Biochemist: The target is a transcriptional repressor from Bacteroidaceae, possibly just one domain of it, and the binder is a nanobody.

Target: MKTEDYSPILESAGIRPTSTRLLIYEAITRNSDTFSLSTLERQLDSIDKSVIFRTLVLFHEHHLIHSVDDGSGSHKYCICHNHGHCHEEEAHCHFYCEICQNTYCLNEDLIPHIELPEGFTARKVNYIVKGICAKCAAKHSV

Starting nanobody: DVQLVESGGGLVQPGGSLRLSCAASESIFSGKTMAWYRQGPGEQRELVAVILSRGIIMYADSVKGRFTISRDNAKNMVYLLMSNLRPEDTAVYYCNRFEEEPWGQGTQVTVSS

Here is the predicted structure of the unmutated complex.
Amino acid sequence: MKTEDYSPILESAGIRPTSTRLLIYEAITRNSDTFSLSTLERQLDSIDKSVIFRTLVLFHEHHLIHSVDDGSGSHKYCICHNHGHCHEEEAHCHFYCEICQNTYCLNEDLIPHIELPEGFTARKVNYIVKGICAKCAAKHSV
Amino acid sequence: DVQLVESGGGLVQPGGSLRLSCAASESIFSGKTMAWYRQGPGEQRELVAVILSRGIIMYADSVKGRFTISRDNAKNMVYLLMSNLRPEDTAVYYCNRFEEEPWGQGTQVTVSS
Repeated sequence: MKTEDYSPILESAGIRPTSTRLLIYEAITRNSDTFSLSTLERQLDSIDKSVIFRTLVLFHEHHLIHSVDDGSGSHKYCICHNHGHCHEEEAHCHFYCEICQNTYCLNEDLIPHIELPEGFTARKVNYIVKGICAKCAAKHSV
Repeated sequence: DVQLVESGGGLVQPGGSLRLSCAASESIFSGKTMAWYRQGPGEQRELVAVILSRGIIMYADSVKGRFTISRDNAKNMVYLLMSNLRPEDTAVYYCNRFEEEPWGQGTQVTVSS
């Protein structure tokens, strides 16, 4: 996908699509599913590290990316498939592949309904499935 | 009545610790993403730590594992606990809403043996 194809995505999220922001967003889309600040810094060595960090904060604030809570305390992020419509307090569904160690952001509609005890209020739901992704399953069956 | 007051800076030896404080008016603070920035001699101001609304925290790689940002919503305060300080951490430190103006006077941190 060319850099100019991402401009509507950034604009829809309320972000002015500067050339630097488009380059960073494109690099994010090239990562399989999750990424870290250090991964992007290595991939974009021509861009000032402080600009990359500031841009990730902007993307997080505008719901283009979200934090991955896999219980490890890792500072990993995943792209929001709703392109600026993924709110932080909403339910998130992720799949972790135990073979390639990629984490996929899945449709939150897959999260089963959970009844809470009386008086309990959910603020955030993180639903994580661990297993073998389709690519790894194909390799291991051959 | 825009008010941002940074404090807690000082002279410290390498490996030492400091805790910076930022007092902000409610209009600046409430419901906003708050950040710490720093500016070394002859350098541009850089973002070092962010605390988003609802508690998401992000750090620059240069300070991750050494700095801890926190906020007290009842007091409209933002803090930066700096540990294992290095000479390259020497800078004027500023607090503000993410990507907003104006800036306070900042607080000087000097790490020197």

How does it sit?

Structural biologist: Mostly against a target helix carrying F53, R54, V57, H60 and E61. The binder's M58 in CDR2 and F98 in CDR3 pack there, helped by framework L47 and A60, while T33 and E99 make polar contacts. Numbering is sequential along each chain, with no antibody scheme. Every structure and binding effect here is computed, not measured. Each mutant is compared with the parent, the best design so far.

Biochemist: What do R54L and E99Y do to the nanobody?

Structural biologist: They are predicted to be very harmful. The binder's R54 in CDR2 forms a salt bridge with target E89, and its E99 forms one with target R54. Uncharged replacements can keep neither, and the mutant has no reliable placement.

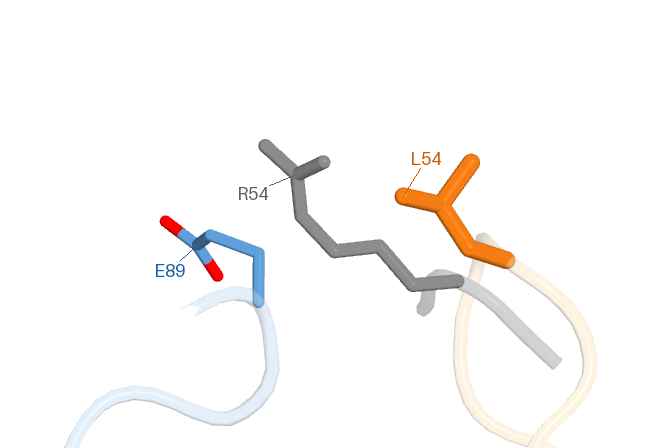
R54L near target E89, overlaid on the parent's pose, with the old side chain gray, the new one orange and target residues blue. The close-ups each come from a single predicted structure, whose polar contacts are dashed; the text follows the consensus of the predictions, so the two can differ.

Biochemist: And Y59F with E99K?

Structural biologist: The calculation strongly disfavors them and settles on no clear pose. Y59 in CDR2 only grazes target L37 and F53. The likelier culprit is lysine 99, which would put a positive charge beside target R54.

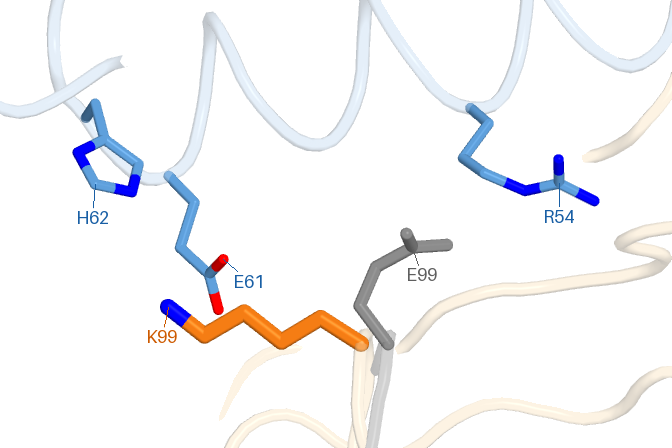
E99K overlaid on the parent's pose, with target R54, E61 and H62.

Biochemist: What about T33V and F98M?

Structural biologist: The modelled interaction gets much weaker, and the pose becomes uncertain. Valine lacks the hydroxyl with which T33 in CDR1 hydrogen-bonds to target E61. Methionine replaces a flat ring lying on target R54, V57 and L58 with a flexible chain. Either could matter.

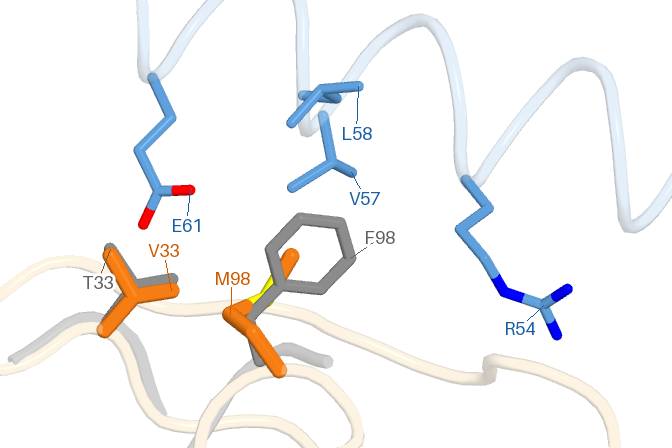
F98M and T33V overlaid on the parent's pose, with target R54, V57, L58 and E61.

Biochemist: How does M58L with E99L fare?

Structural biologist: It is computed to be highly unfavorable, with no dependable pose. The binder's M58 reaches target F53, L56, V57, H60 and Y77, and shorter, branched leucine may not fit among them. E99L also removes the salt bridge, so the blame cannot be divided.

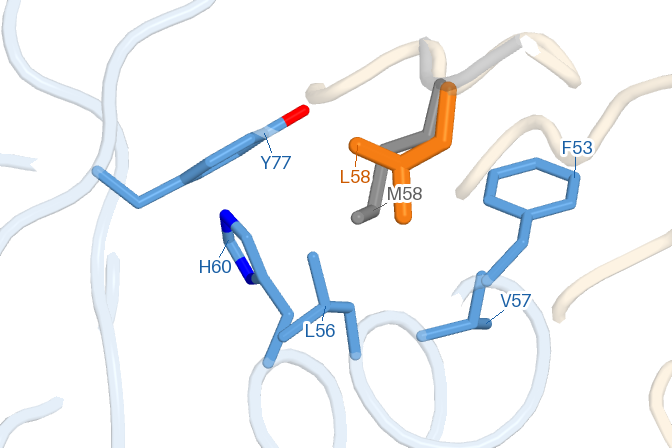
M58L overlaid on the parent's pose, with target F53, L56, V57, H60 and Y77.

Biochemist: Suppose we take L52Y and F98L.

Structural biologist: That pair is predicted to be severely deleterious. L52 in CDR2 rests on target H60, where tyrosine may be too bulky, and leucine at 98 offers the helix less surface than phenylalanine. No convincing complex emerges to test either idea.

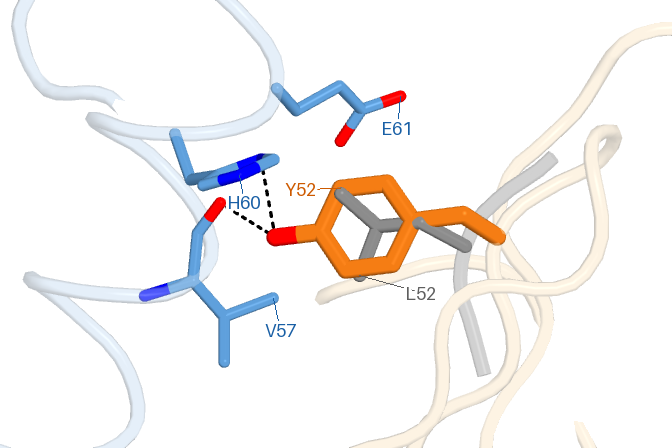
L52Y with target V57, H60 and E61.

Biochemist: What happens with T33R and Y59I?

Structural biologist: The modelled interaction weakens sharply, leaving the placement unresolved. Arginine could in principle pair with target E61, but it may be too long for a spot where threonine already reaches. Isoleucine also removes the lightly engaged ring at 59.

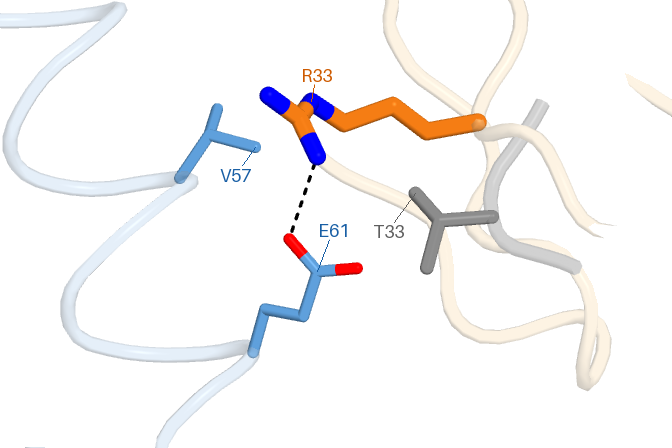
T33R with target V57 and E61.

Biochemist: And K32N together with I56T?

Structural biologist: These are predicted to be beneficial, and this mutant becomes the parent. Position 32 in CDR1 makes no lasting contact before or after. In CDR2, threonine 56 packs on target H60 just as isoleucine does. A smaller, polar residue may suit that spot, but the contacts don't explain the gain.

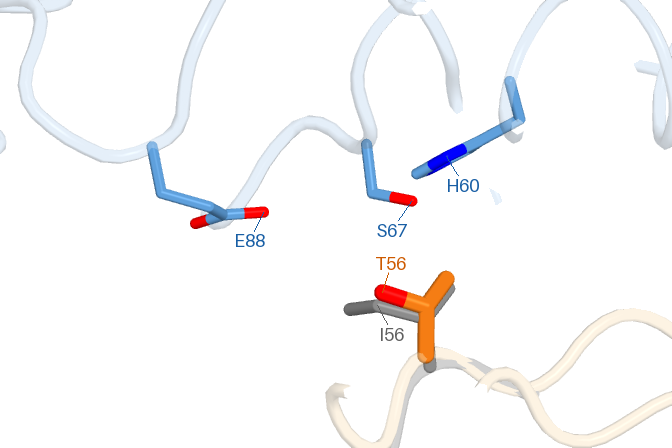
I56T with target H60, S67 and E88.

Biochemist: On that parent, what do Y59R and F98L give?

Structural biologist: A result computed to be very unfavorable, without a trustworthy pose. In this parent, F98 covers target E61 as well as R54, V57 and L58, while Y59 merely brushes L37, F53 and H75. That makes losing the phenylalanine the more plausible cause.

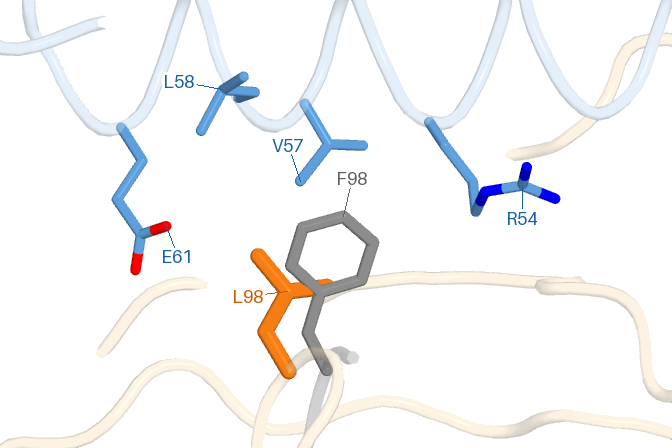
F98L with target R54, V57, L58 and E61.

Biochemist: How about M58L paired with Y59I?

Structural biologist: Both together are heavily disfavored by the calculation, and the docking is again unclear. This time E99 is intact, which strengthens the suspicion that the patch around target F53 and Y77 needs methionine's reach. Still, Y59I also appears in an earlier poor mutant.

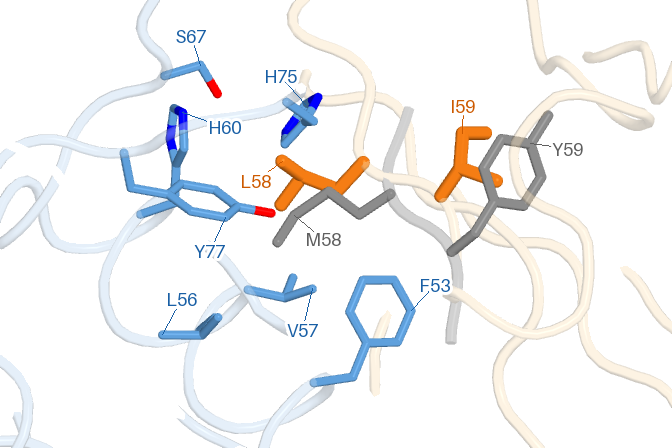
M58L and Y59I with target F53, L56, V57, H60, S67, H75 and Y77.

Biochemist: What if T33S and F98S go in?

Structural biologist: They are predicted to be very harmful, and no firm pose remains. Serine at 33 keeps a hydroxyl that might still reach target E61. Serine at 98, though, cannot replace a large nonpolar ring against target V57 and L58.

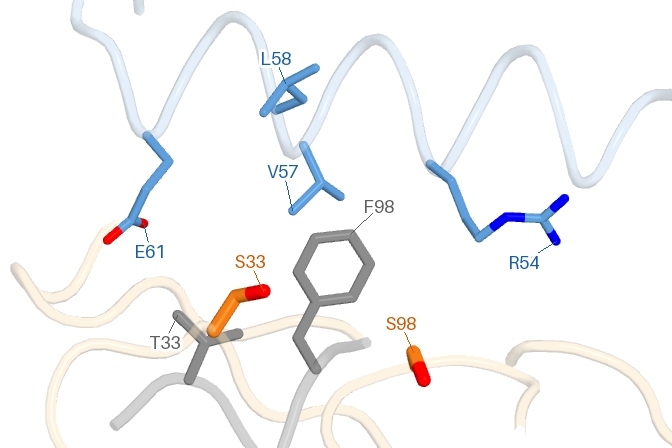
F98S and T33S with target R54, V57, L58 and E61.

Biochemist: And L52R with F98Y?

Structural biologist: The modelled interaction gets far weaker, with no credible placement. The binder's L52 now rests on target E61, yet offering that acid an arginine does not save the mutant. Tyrosine keeps the ring at 98 but adds a hydroxyl that may be awkward to bury.

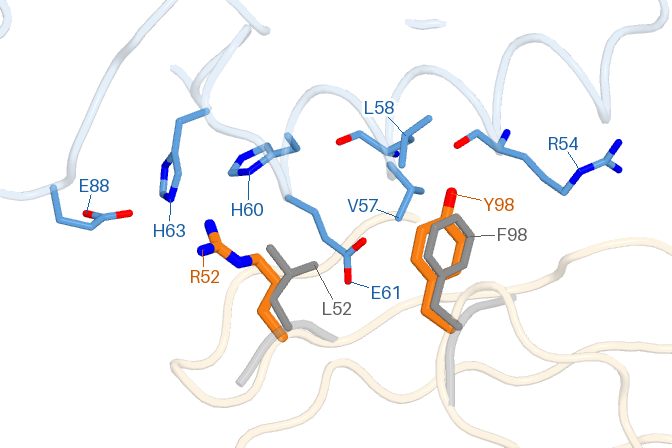
F98Y and L52R overlaid on the parent's pose, with target R54, V57, L58, H60, E61, H63 and E88.

Biochemist: What comes of R54S and E100G?

Structural biologist: The calculation favors them, so they are carried forward into a new parent. In the outgoing parent, the binder's R54 hydrogen-bonds to target H60 and its backbone, whereas serine only skims E88. Position 100 in CDR3 has no steady contact either way. Lost bonds don't explain a gain, but the arginine appears dispensable, which points to E99Y as the trouble in the first mutant.

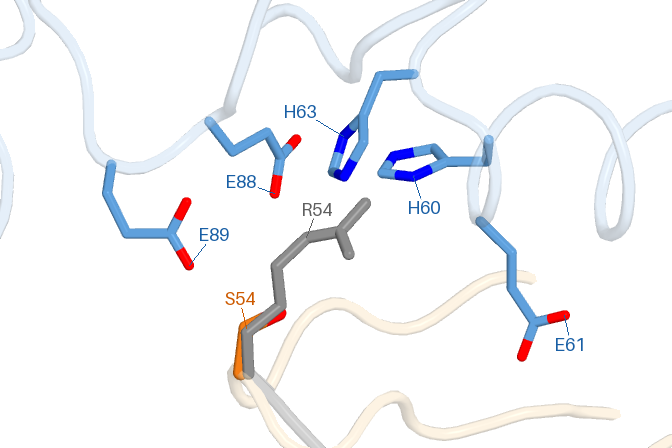
R54S with target H60, E61, H63, E88 and E89.

Biochemist: What about I57L and E101G?

Structural biologist: They are predicted to be neutral, so the parent stays. Neither original residue engages the target steadily. Leucine 57 in CDR2 just grazes target H75, and glycine 101 in CDR3 gains no contact, so little changes at the interface.

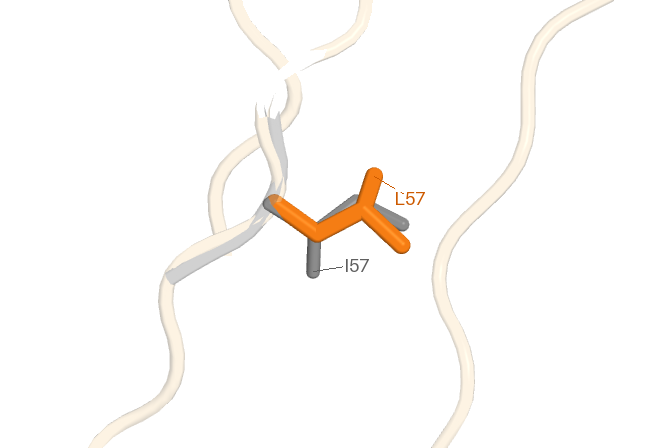
I57L, with no target residue close enough to be drawn.

Biochemist: And S54E with T56S?

Structural biologist: The modelled interaction is about unchanged, and neither is kept. Glutamate 54 packs against target E88, but brings like charges together. The parent's T56 packs on target H60 and now hydrogen-bonds to E88, while serine only brushes H60 and S67. The effects may offset each other, or all be small.

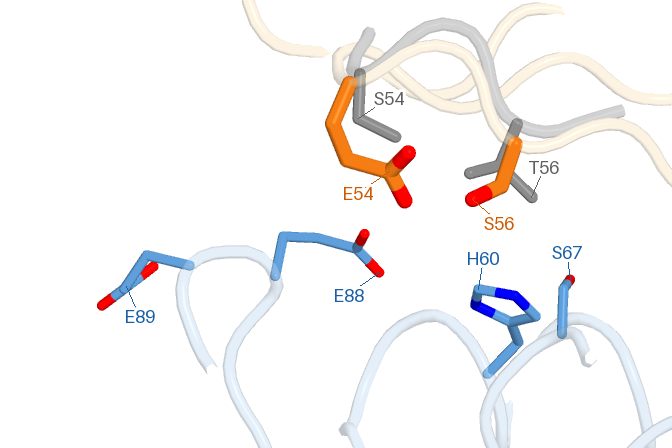
T56S and S54E with target H60, S67, E88 and E89.

Biochemist: How do Y59S and F98P turn out?

Structural biologist: They are predicted to be strongly deleterious, leaving no well-defined complex. Y59 packs on target H75 in this parent, and serine is probably too short for that. Proline removes the aromatic ring at 98 and may also distort the CDR3 backbone.

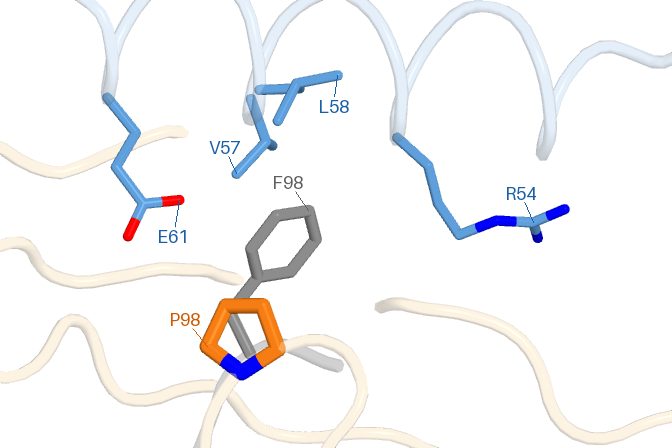
F98P with target R54, V57, L58 and E61.

Biochemist: What do G31T and I57L do?

Structural biologist: They are predicted to be harmless but no improvement, so the parent stands. Neither 31 in CDR1 nor 57 holds a contact before or after. The binder's F98 loses its packing on target E61, suggesting that this part of its footprint is expendable.

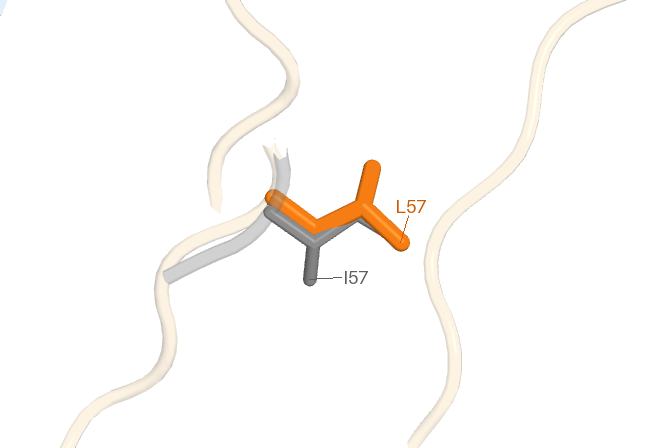
I57L, shown without target residues because none lies near enough.

Biochemist: And T56A combined with Y59Q?

Structural biologist: The calculation is indifferent to them, and the parent is retained. Alanine gives up the hydrogen bond to target E88 and barely meets H60. Glutamine only brushes target L37, F53 and H75, and framework K64 loses its packing on H75. These contacts seem peripheral, so tyrosine 59 is not essential here.

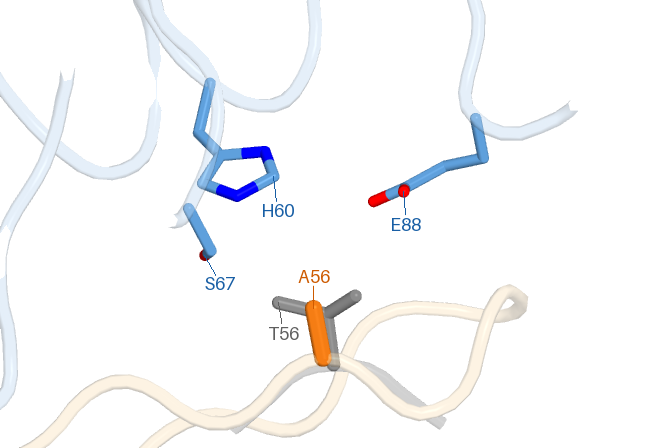
T56A with target H60, S67 and E88.

Biochemist: What about Y59R and F98G?

Structural biologist: They are computed to be highly unfavorable, and the pose is in doubt. Arginine replaces the ring against target H75, and glycine leaves no side chain to cover target R54, V57 and L58. Since 59 tolerates glutamine, I suspect F98G more, though arginine could add its own penalty.

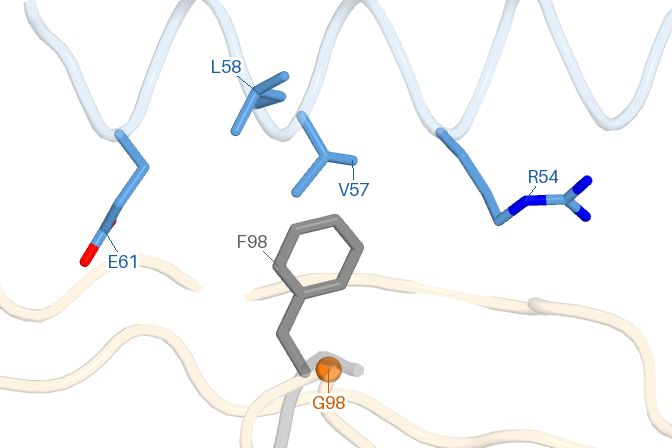
F98G with target R54, V57, L58 and E61.

Biochemist: Which design comes out best overall?

Structural biologist: The one carrying K32N, R54S, I56T and E100G. It is predicted to be much better than the start, although its modelled interface is only moderately certain.

Final nanobody: DVQLVESGGGLVQPGGSLRLSCAASESIFSGNTMAWYRQGPGEQRELVAVILSSGTIMYADSVKGRFTISRDNAKNMVYLLMSNLRPEDTAVYYCNRFEGEPWGQGTQVTVSS

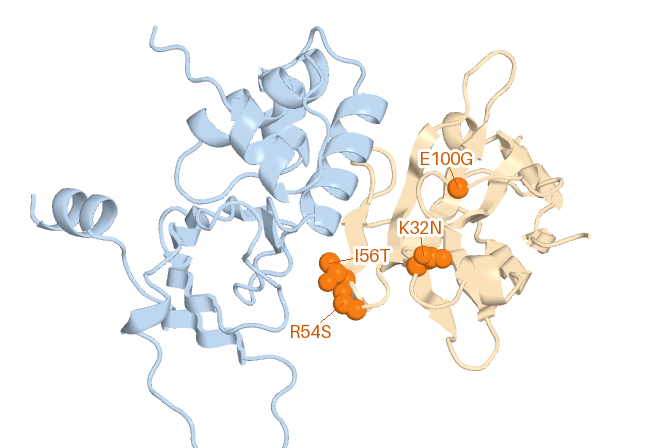
The whole final complex, with the target pale blue, the binder pale orange and side chains that differ from the start as orange spheres.

Biochemist: So what does this target want from a binder?

Structural biologist: The predictions favor nonpolar cover for its helix: phenylalanine at binder position 98 on target R54, V57 and L58, and methionine at 58 among target F53, L56, V57, H60 and Y77, supported by the binder's L47, V50 and A60. They also favor threonine at 33 for its hydrogen bond to target E61, and glutamate at 99, although its starting salt bridge is not among the final design's main contacts. Every mutant altering 33, 58, 98, 99 or 52 fares much worse, but mutations always come in pairs, so each individual role is an inference.

Near target H60 and E88, small polar residues at binder positions 54 and 56 go with the predicted gains, though their partners N32 and G100 may share the credit. Binder positions 31, 57 and 101 tolerate the changes tried, and 59 accepts glutamine. The calculations argue against trading away the phenylalanine or methionine, even for close relatives, and against placing a positive charge next to target R54.